Mutating a minibinder against a DUF3833 family protein

The target is a DUF3833 family protein from Sphingomonadales.

Target sequence: MRPHGALQRWVGMRLLFSMSLILVAGCAGTPRLPAADVEAAAFPAIRFFEGRTEGSGRLKVVLKAPVPVTVQSLGRVAGDGSILLTQRIREGAKPERTREWQIREIAPGRYSGALTDAVGPVTGEARGNRLRFAYRMRSGLDVEQWLTLARDGRSADNVLVVRKFGVTVATLQETIRKVG

Starting binder sequence: SDEFVAKLVAFFREYFRRGGVSEEEFEELLRKHGIPKEDFKDFFENADPDSPAAREVRKAIEEAAQ

Folding the sequences together gives this model.
């Protein structure tokens, strides 16, 4: 099978797991985070993602033009209180792909879980209306993302930063909304 | 600059010749090719993807990785 795009190979080993790990430079600095409200009630991650949510944003990968991203998500809460979150991701003109998260609250405002392409755990912490997740992808990328809950509790801005060797290689700015 | 782009091209040729590198090897490879890490980061984070430099580096990555 012929590899598609050497930039993909530079980011990871052919990134058999795909496009979520793609980079752009250019007009892309690290996006600024919205102001946080640390006095707000802790971002209720499991409740926010329960049911349907939709994300829309732009992915900036180094050396490439930014591309639109949409994410359709379905979260189901299990009897033990954990959430299984299935995502369908469209990135630019690329084929749709899917990911699954499993997230559990292990202490007030603290989360642990798994993600299909991650190595080791996903960790999360809510402080006020800000929720941070961190994880490492199988391709060797380190990901951090910060969600900031809107006052109405039904949308969040998500800023995601991907690093390889300590170098920022991609950013995503996205708005996530509860649907229905 | 043309010189900086040439260093990046040489860096990526060696990177792919080795089949990738560890985190420790990455920094050593940058030093070997005379590329300050801060300049590497600045180029990748801030270069205009339509600039001649970005296109040249992207092309060189494609060639080196075949």
């Amino acid at each position: 099978m012929r590899p598609h795009g050497a930039l993909q190979r530079w980011v990871g080993m052919r990134l058999l797991f795909s496009m979520s790990l793609i980079l752009v430079a250019g007009c892309a600095g690290t996006p600024r985070l919205p102001a946080a409200d640390v006095e707000a009630a802790a971002f209720p991650a499991i409740r926010f993602f329960e049911g349907r949510t939709e994300g829309s944003g732009r992915l900036k990968v180094v050396l490439k033009a930014p591309v639109p991203v949409t994410v359709q998500s379905l979260g189901r809460v299990a009897g033990d209180g954990s959430i299984l979150l299935t995502q369908r991701i469209r990135e630019g003109a690329k084929p749709e792909r899917t990911r699954e998260w499993q997230i559990r609250e292990i202490a007030p405002g603290r989360y642990s879980g798994a993600l299909t392409d991650a190595v080791g755990p996903v960790t999360g912490e809510a402080r006020g209306n800000r929720l941070r997740f961190a994880y490492r992808m199988r391709s060797g990328l380190d990901v951090e993302q910060w969600l900031t809950l809107a006052r109405d509790g039904r949308s969040a801005d998500n800023v995601l930063v991907v690093r390889k060797f300590g170098v920022t290689v991609a950013t995503l700015q996205e708005t996530i909304r509860k649907v229905g | 600059s043309d010189e900086f782009v040439a260093k990046l091209v040489a860096f990526f040729r060696e990177y792919f010749r080795r089949g990738g590198v560890s985190e420790e090897e990455f920094e050593e490879l940058l030093r070997k090719h005379g590329i300050p890490k801060e300049d590497f980061k600045d180029f990748f984070e801030n270069a205009d993807p339509d600039s001649p430099a970005a296109r040249e580096v992207r092309k060189a990555i494609e060639e080196a990785a075949q």

None of these binders has been made or tested, and all structures and effects on binding are computed predictions.

1. How does Y15F+E23R+E62K compare with the starting design, our first template? It ranks far lower. In the template, Tyr15 in helix 1 rests against the target's Trp10, Glu23 in helix 2 lies on the target's Phe165, and Glu62 in helix 4 grazes the target's Ala6. Arginine might relieve repulsion between Glu23 and the target's nearby Asp142, but the mutant has no reliable placement, so the cause of the drop cannot be traced.

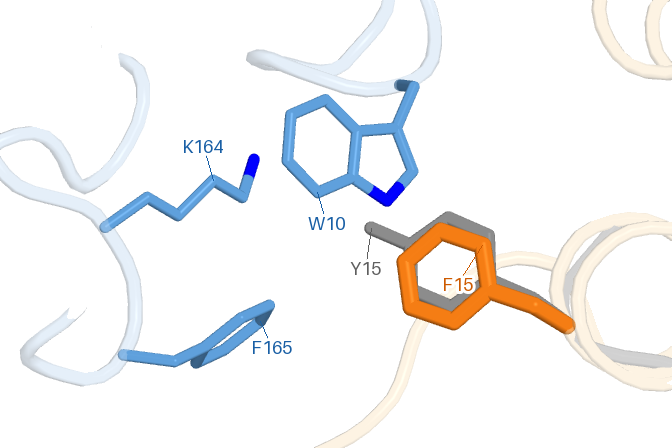
Y15F on the template's pose near target Trp10, Lys164 and Phe165, with the old side chain gray, the new one orange and target residues blue. Throughout, dashed lines are the polar contacts of just the one model drawn; only those that persist from model to model count as bonds in the text.

2. What happens with F26A+E62F+A65G? This mutant is predicted to diminish binding sharply, and its position on the target is uncertain. Alanine removes the helix 2 ring that meets the target's Phe165. In helix 4, Ala65 touches the target's Ala6 and makes a backbone hydrogen bond to its Arg9; glycine could loosen that helix, while Phe62 adds bulk beside Ala6. Any of these may contribute.

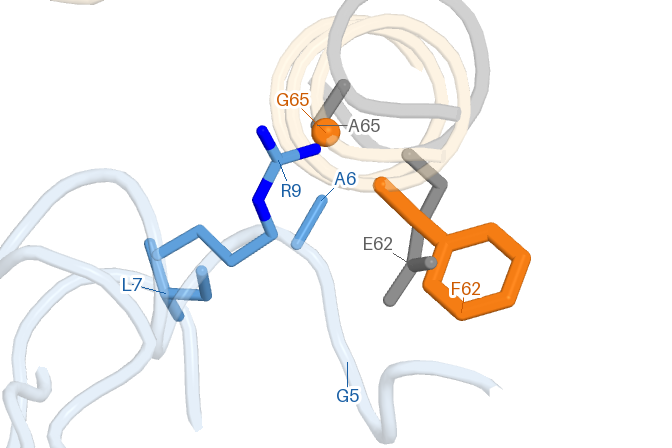
A65G and E62F on the template's pose, near target Ala6, Leu7 and Arg9.

3. Where does F11Y+P49S+E62K land? It ranks lower than the template. In the binder's loop, Ser49 sits against the target's Leu63 and Lys64 just as proline does. Faint contacts from binder positions 11 and 62 to the target's Trp10 and Ala6 fade, and the binder's Lys37 loses its hydrogen bond to the backbone of target Phe165. A more flexible loop could be responsible, but no mutation is tested alone.

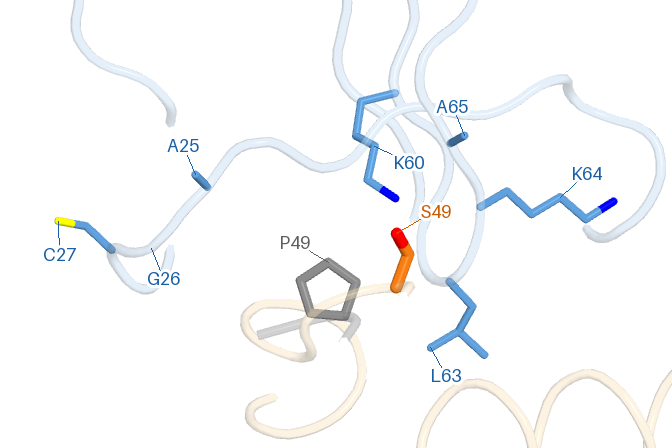
P49S beside target Leu63, Lys64 and Ala65.

4. What should we expect from F12S+A54H+E62I? The prediction is strongly deleterious, with no dependable bound arrangement. The template's Phe12 in helix 1 leans on the target's Trp10, an aromatic contact that a small, polar serine could hardly replace. The helix 4 mutations alter residues that only brush the target's Leu63 and Ala6, so losing the ring is a plausible, unproven cause.

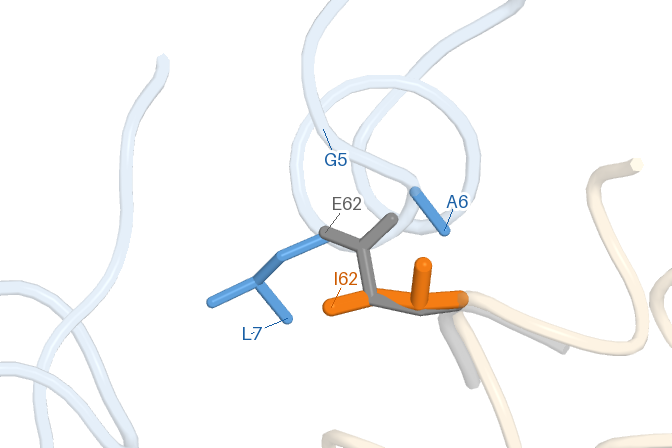
E62I on the template's pose, near target Gly5, Ala6 and Leu7.

5. How does V21I+F26Y+F40V fare? It ranks far below the template and finds no convincing fit. In the template, loop residue Val21 skims the target's Phe165, Phe26 presses against it, and Phe40 in helix 3 contacts the target's Trp10 and Val167. Adding a hydroxyl to one ring while trading another for valine may disturb this nonpolar surface or the binder's own core.

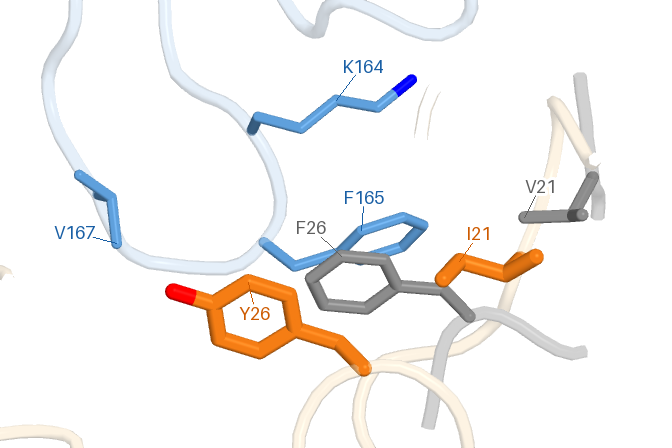
F26Y and V21I near target Lys164, Phe165 and Val167.

6. What does K37Y+F44M+A65R do? It is predicted to boost binding greatly and becomes the template. In helix 3, Tyr37 keeps lysine's hydrogen bond to the backbone of target Phe165 and adds packing against Val167. Met44 stays on the target's Leu63, though no longer on Val62, while Arg65 gives up alanine's contacts with the target's Ala6 and Arg9. The binder shifts: its Lys41 now hydrogen-bonds to the target's Gly166 backbone, its Glu45 reaches Val167, and its Arg58 reaches Lys64. A closer fit along helix 3 may explain the gain, which belongs to the mutations jointly.

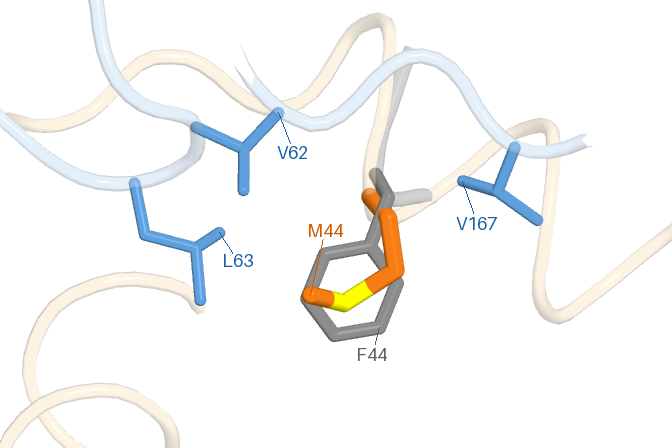
F44M near target Val62, Leu63 and Val167, with the earlier binder overlaid on the new pose.

7. And Y15P+F26G+M44R+E45D? The mutant ranks much lower, with no trustworthy placement. In the shifted template, Tyr15 hydrogen-bonds to the target's Lys164 and joins Phe26 against the target's Phe165; proline and glycine remove these rings and tend to destabilize helices. Arg44 brings charge to where methionine meets the target's Leu63. Aspartate may also be too short to reproduce Glu45's hydrogen bond to the backbone of target Thr168.

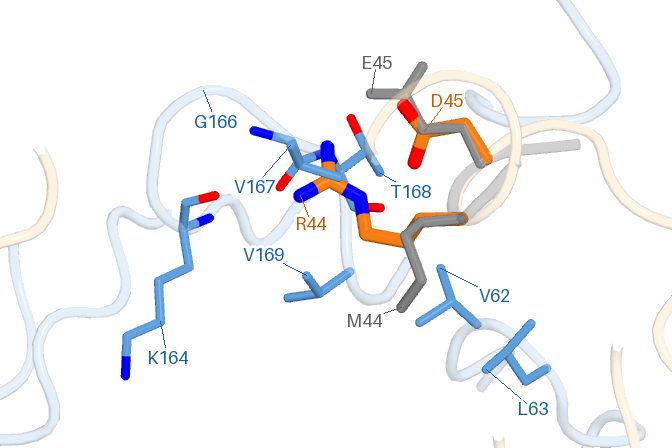
E45D and M44R on the template's pose, near target Val62, Leu63, Val167 and Thr168.

8. What comes of R13Q+V21I+E38A? These mutations are predicted to be beneficial, and they carry forward into the template. Ile21 skims the target's Phe165 as valine does, and positions 13 and 38, in helices 1 and 3, have no lasting target contact before or after. The contacts therefore do not explain the gain. V21I also appears in mutant 5, which suggests that the trouble there involves the phenylalanine replacements.

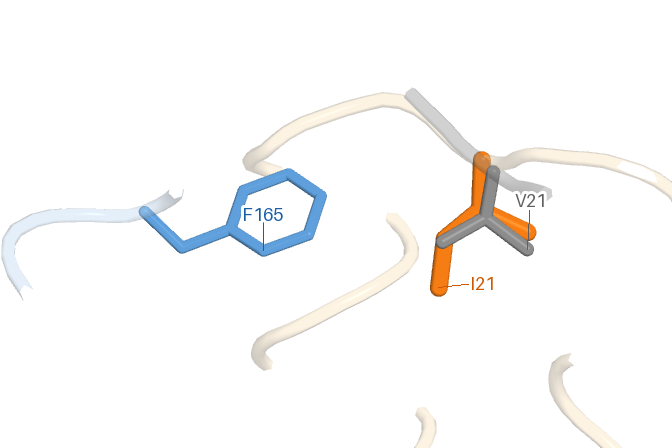
V21I beside target Phe165.

9. Where does Y37K+D42S+E56A fall? It ranks below the template. Lys37 still hydrogen-bonds to the backbone of target Phe165, but lacks the tyrosine's packing on Val167 and its bond, in this template, to the Gly166 backbone. Binder positions 42 and 56 make no consistent target contact in either design. The missing tyrosine is the likeliest cause, since a broad ring can cover valine better than a slender, charged chain.

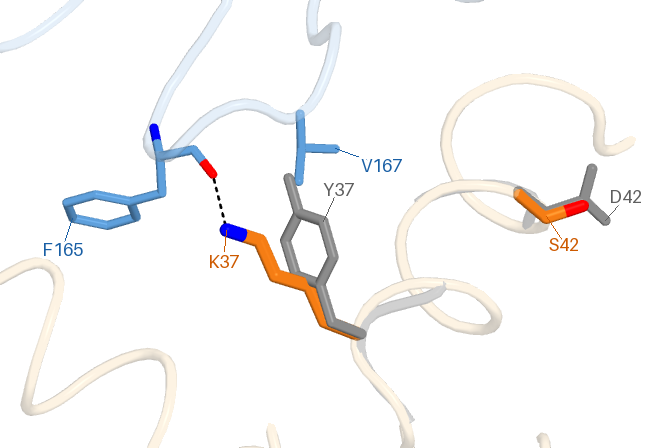
Y37K and D42S near target Phe165 and Val167, with the earlier binder overlaid on the new pose.

10. What is the effect of F16Y+E27H+D50A+R58L? This mutant ranks higher and takes over as the template. In helix 4, Leu58 gives up arginine's hydrogen bond to the backbone of target Leu63 but still nestles against Leu63 and Lys64. Leucine may suit this spot because it offers nonpolar surface without placing a positive charge beside a lysine. Tyr16 gains a glancing contact with the target's Trp10, while His27 and Ala50, like their predecessors, have no steady partner on the target. The binder also moves, so the credit cannot be assigned.

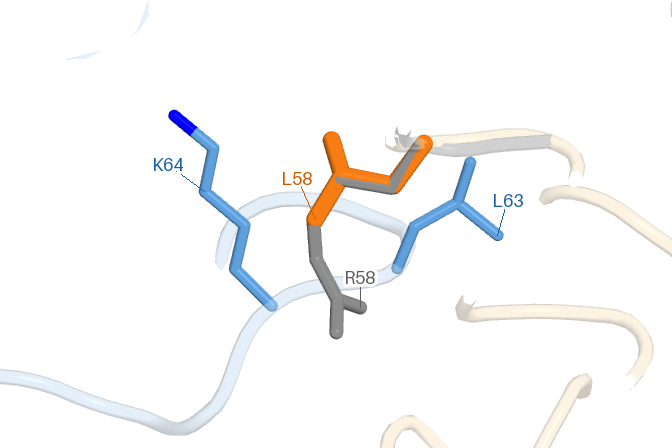
R58L beside target Leu63 and Lys64, with the earlier binder overlaid on the new pose.

11. How about Y16F+Y37K+R65K? It is predicted to diminish binding. Lys37 again keeps the bond to the target's Phe165 backbone and loses the packing on Val167. The binder is displaced, and its Lys41 no longer bonds to the target's Gly166 backbone. Light touches from binder positions 16 and 65 to the target's Trp10 and Arg14 vanish too. The resemblance to mutant 9 strengthens the case for Tyr37.

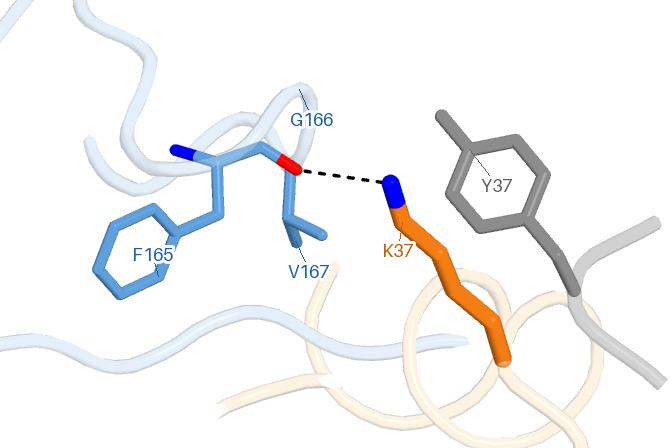
Y37K near target Phe165, Gly166 and Val167.

12. What follows from Y15H+G19A+F26L+F40M? The ranking drops steeply, and no clear binding mode emerges. The template's Phe26 rests on the target's Phe165 and its Phe40 on Val167, while Tyr15 lightly touches the target's Lys164 and Phe165. Loop residue Gly19 has no stable target contact. Leucine and methionine are still hydrophobic, so ring shape may matter, although the histidine or a strained loop could also be responsible.

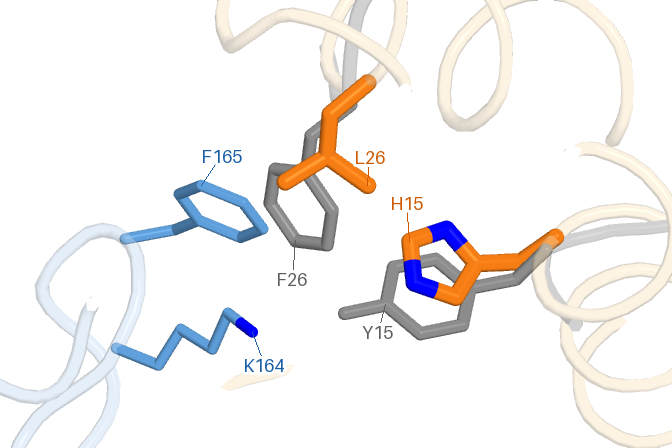
Y15H and F26L on the template's pose, near target Lys164 and Phe165.

13. How does A10R+Y16F+Y37K+L58R rank? It comes out far lower. Arg58 regains its hydrogen bond to the backbone of target Leu63, but Lys37 loses the Val167 contact, the binder shifts, and Lys41's bond to the target's Gly166 breaks. Phe16 loses touch with the target's Trp10, and the binder's Arg10 makes no steady contact. The drop exceeds that of mutant 11, which shares Y16F+Y37K, hinting that one or both new arginines carry a cost.

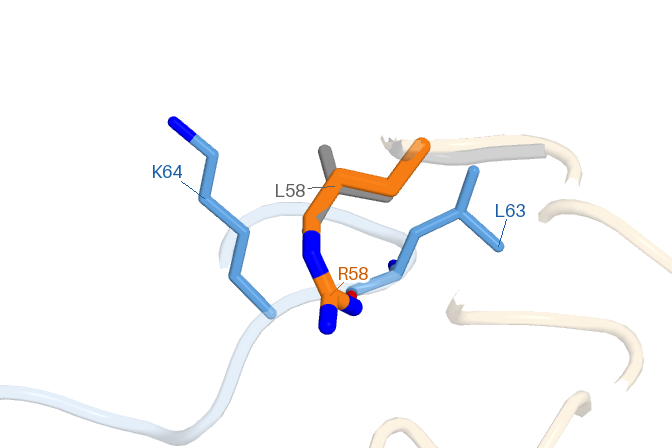
L58R beside target Leu63 and Lys64.

14. What do we get from E23D+Y37F+M44Y+L58E? The combination is predicted to be highly deleterious, even though it adds contacts. Tyr44 extends beyond the target's Val62 and Leu63 to Val167 and Val169, Glu58 forms a salt bridge with the target's Lys64, and Asp23 stays on its Phe165. Phe37 still covers the target's Val167 but, lacking a hydroxyl, loses the bond to the Phe165 backbone. The binder also changes position. The lost bond or crowding by Tyr44 may outweigh the additions.

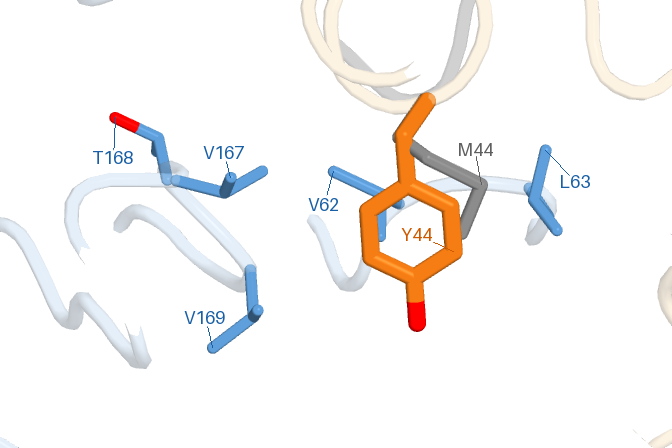
M44Y among target Val62, Leu63, Val167 and Val169.

15. What about Y15R+E23H+Y37E+M44D? It ranks far beneath the template and cannot be placed with confidence. Glu37 and Asp44 put negative charges where tyrosine meets the target's Val167 and methionine meets its Val62 and Leu63. Burying charge against such side chains is usually costly, which may explain the result. Arg15 and His23 also alter the surface facing the target's Phe165, with the arginine near its like-charged Lys164.

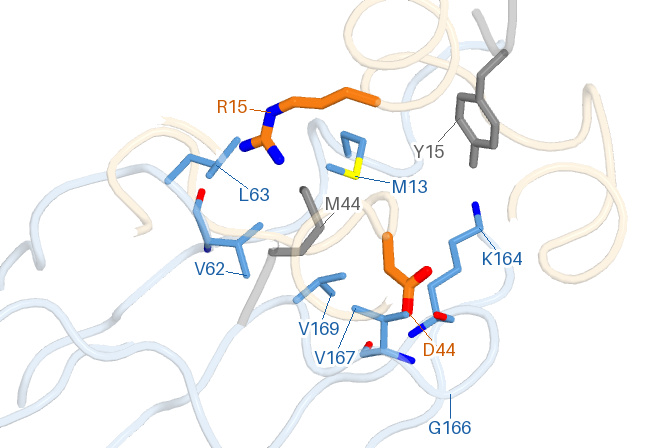
M44D and Y15R on the template's pose, near target Val62, Leu63, Lys164 and Val167.

The best design overall is mutant 10, which carries R13Q+F16Y+V21I+E27H+K37Y+E38A+F44M+D50A+R58L+A65R. It ranks far higher than the starting design, and its interface is predicted with confidence.

Final binder sequence: SDEFVAKLVAFFQEYYRRGGISEEEFHELLRKHGIPYADFKDFMENADPASPAAREVLKAIEEARQ

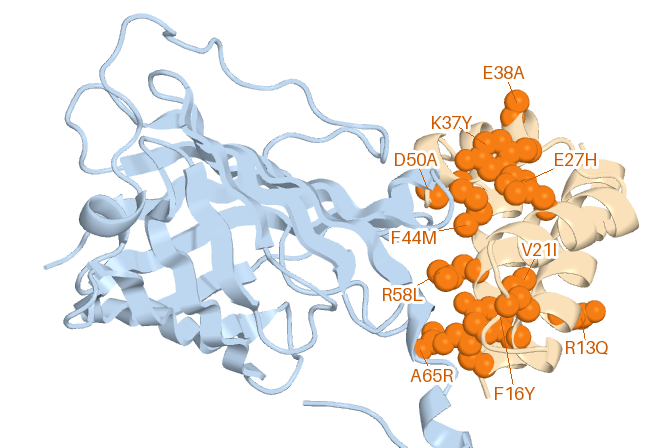
The final complex, with the target pale blue, the binder pale orange and side chains that differ from the start as orange spheres.

What, then, does this target want? The predictions favor a binder that covers two largely nonpolar patches and hydrogen-bonds to the neighboring backbone. At the target's Phe165 to Thr168, they favor Phe26 and Glu23 against Phe165, Phe40 against Val167, and Lys41 and Glu45 bonding to the backbones of Gly166 and Thr168. Tyrosine is preferred at binder position 37, apparently because it supplies both packing and a backbone hydrogen bond, whereas lysine gives only the bond and phenylalanine only the packing.

At the target's Val62 to Ala65, the predictions favor hydrophobic side chains gathered around Leu63: the binder's Phe43, Met44, Pro49, Val57 and Leu58. They disfavor charge at binder positions 37 and 44, and every mutant that replaces Tyr15, Phe26 or Phe40 loses a reliable placement. Because mutations always come in groups, these preferences remain inferences, and an added hydrogen bond, salt bridge or larger ring does not by itself ensure better predicted binding.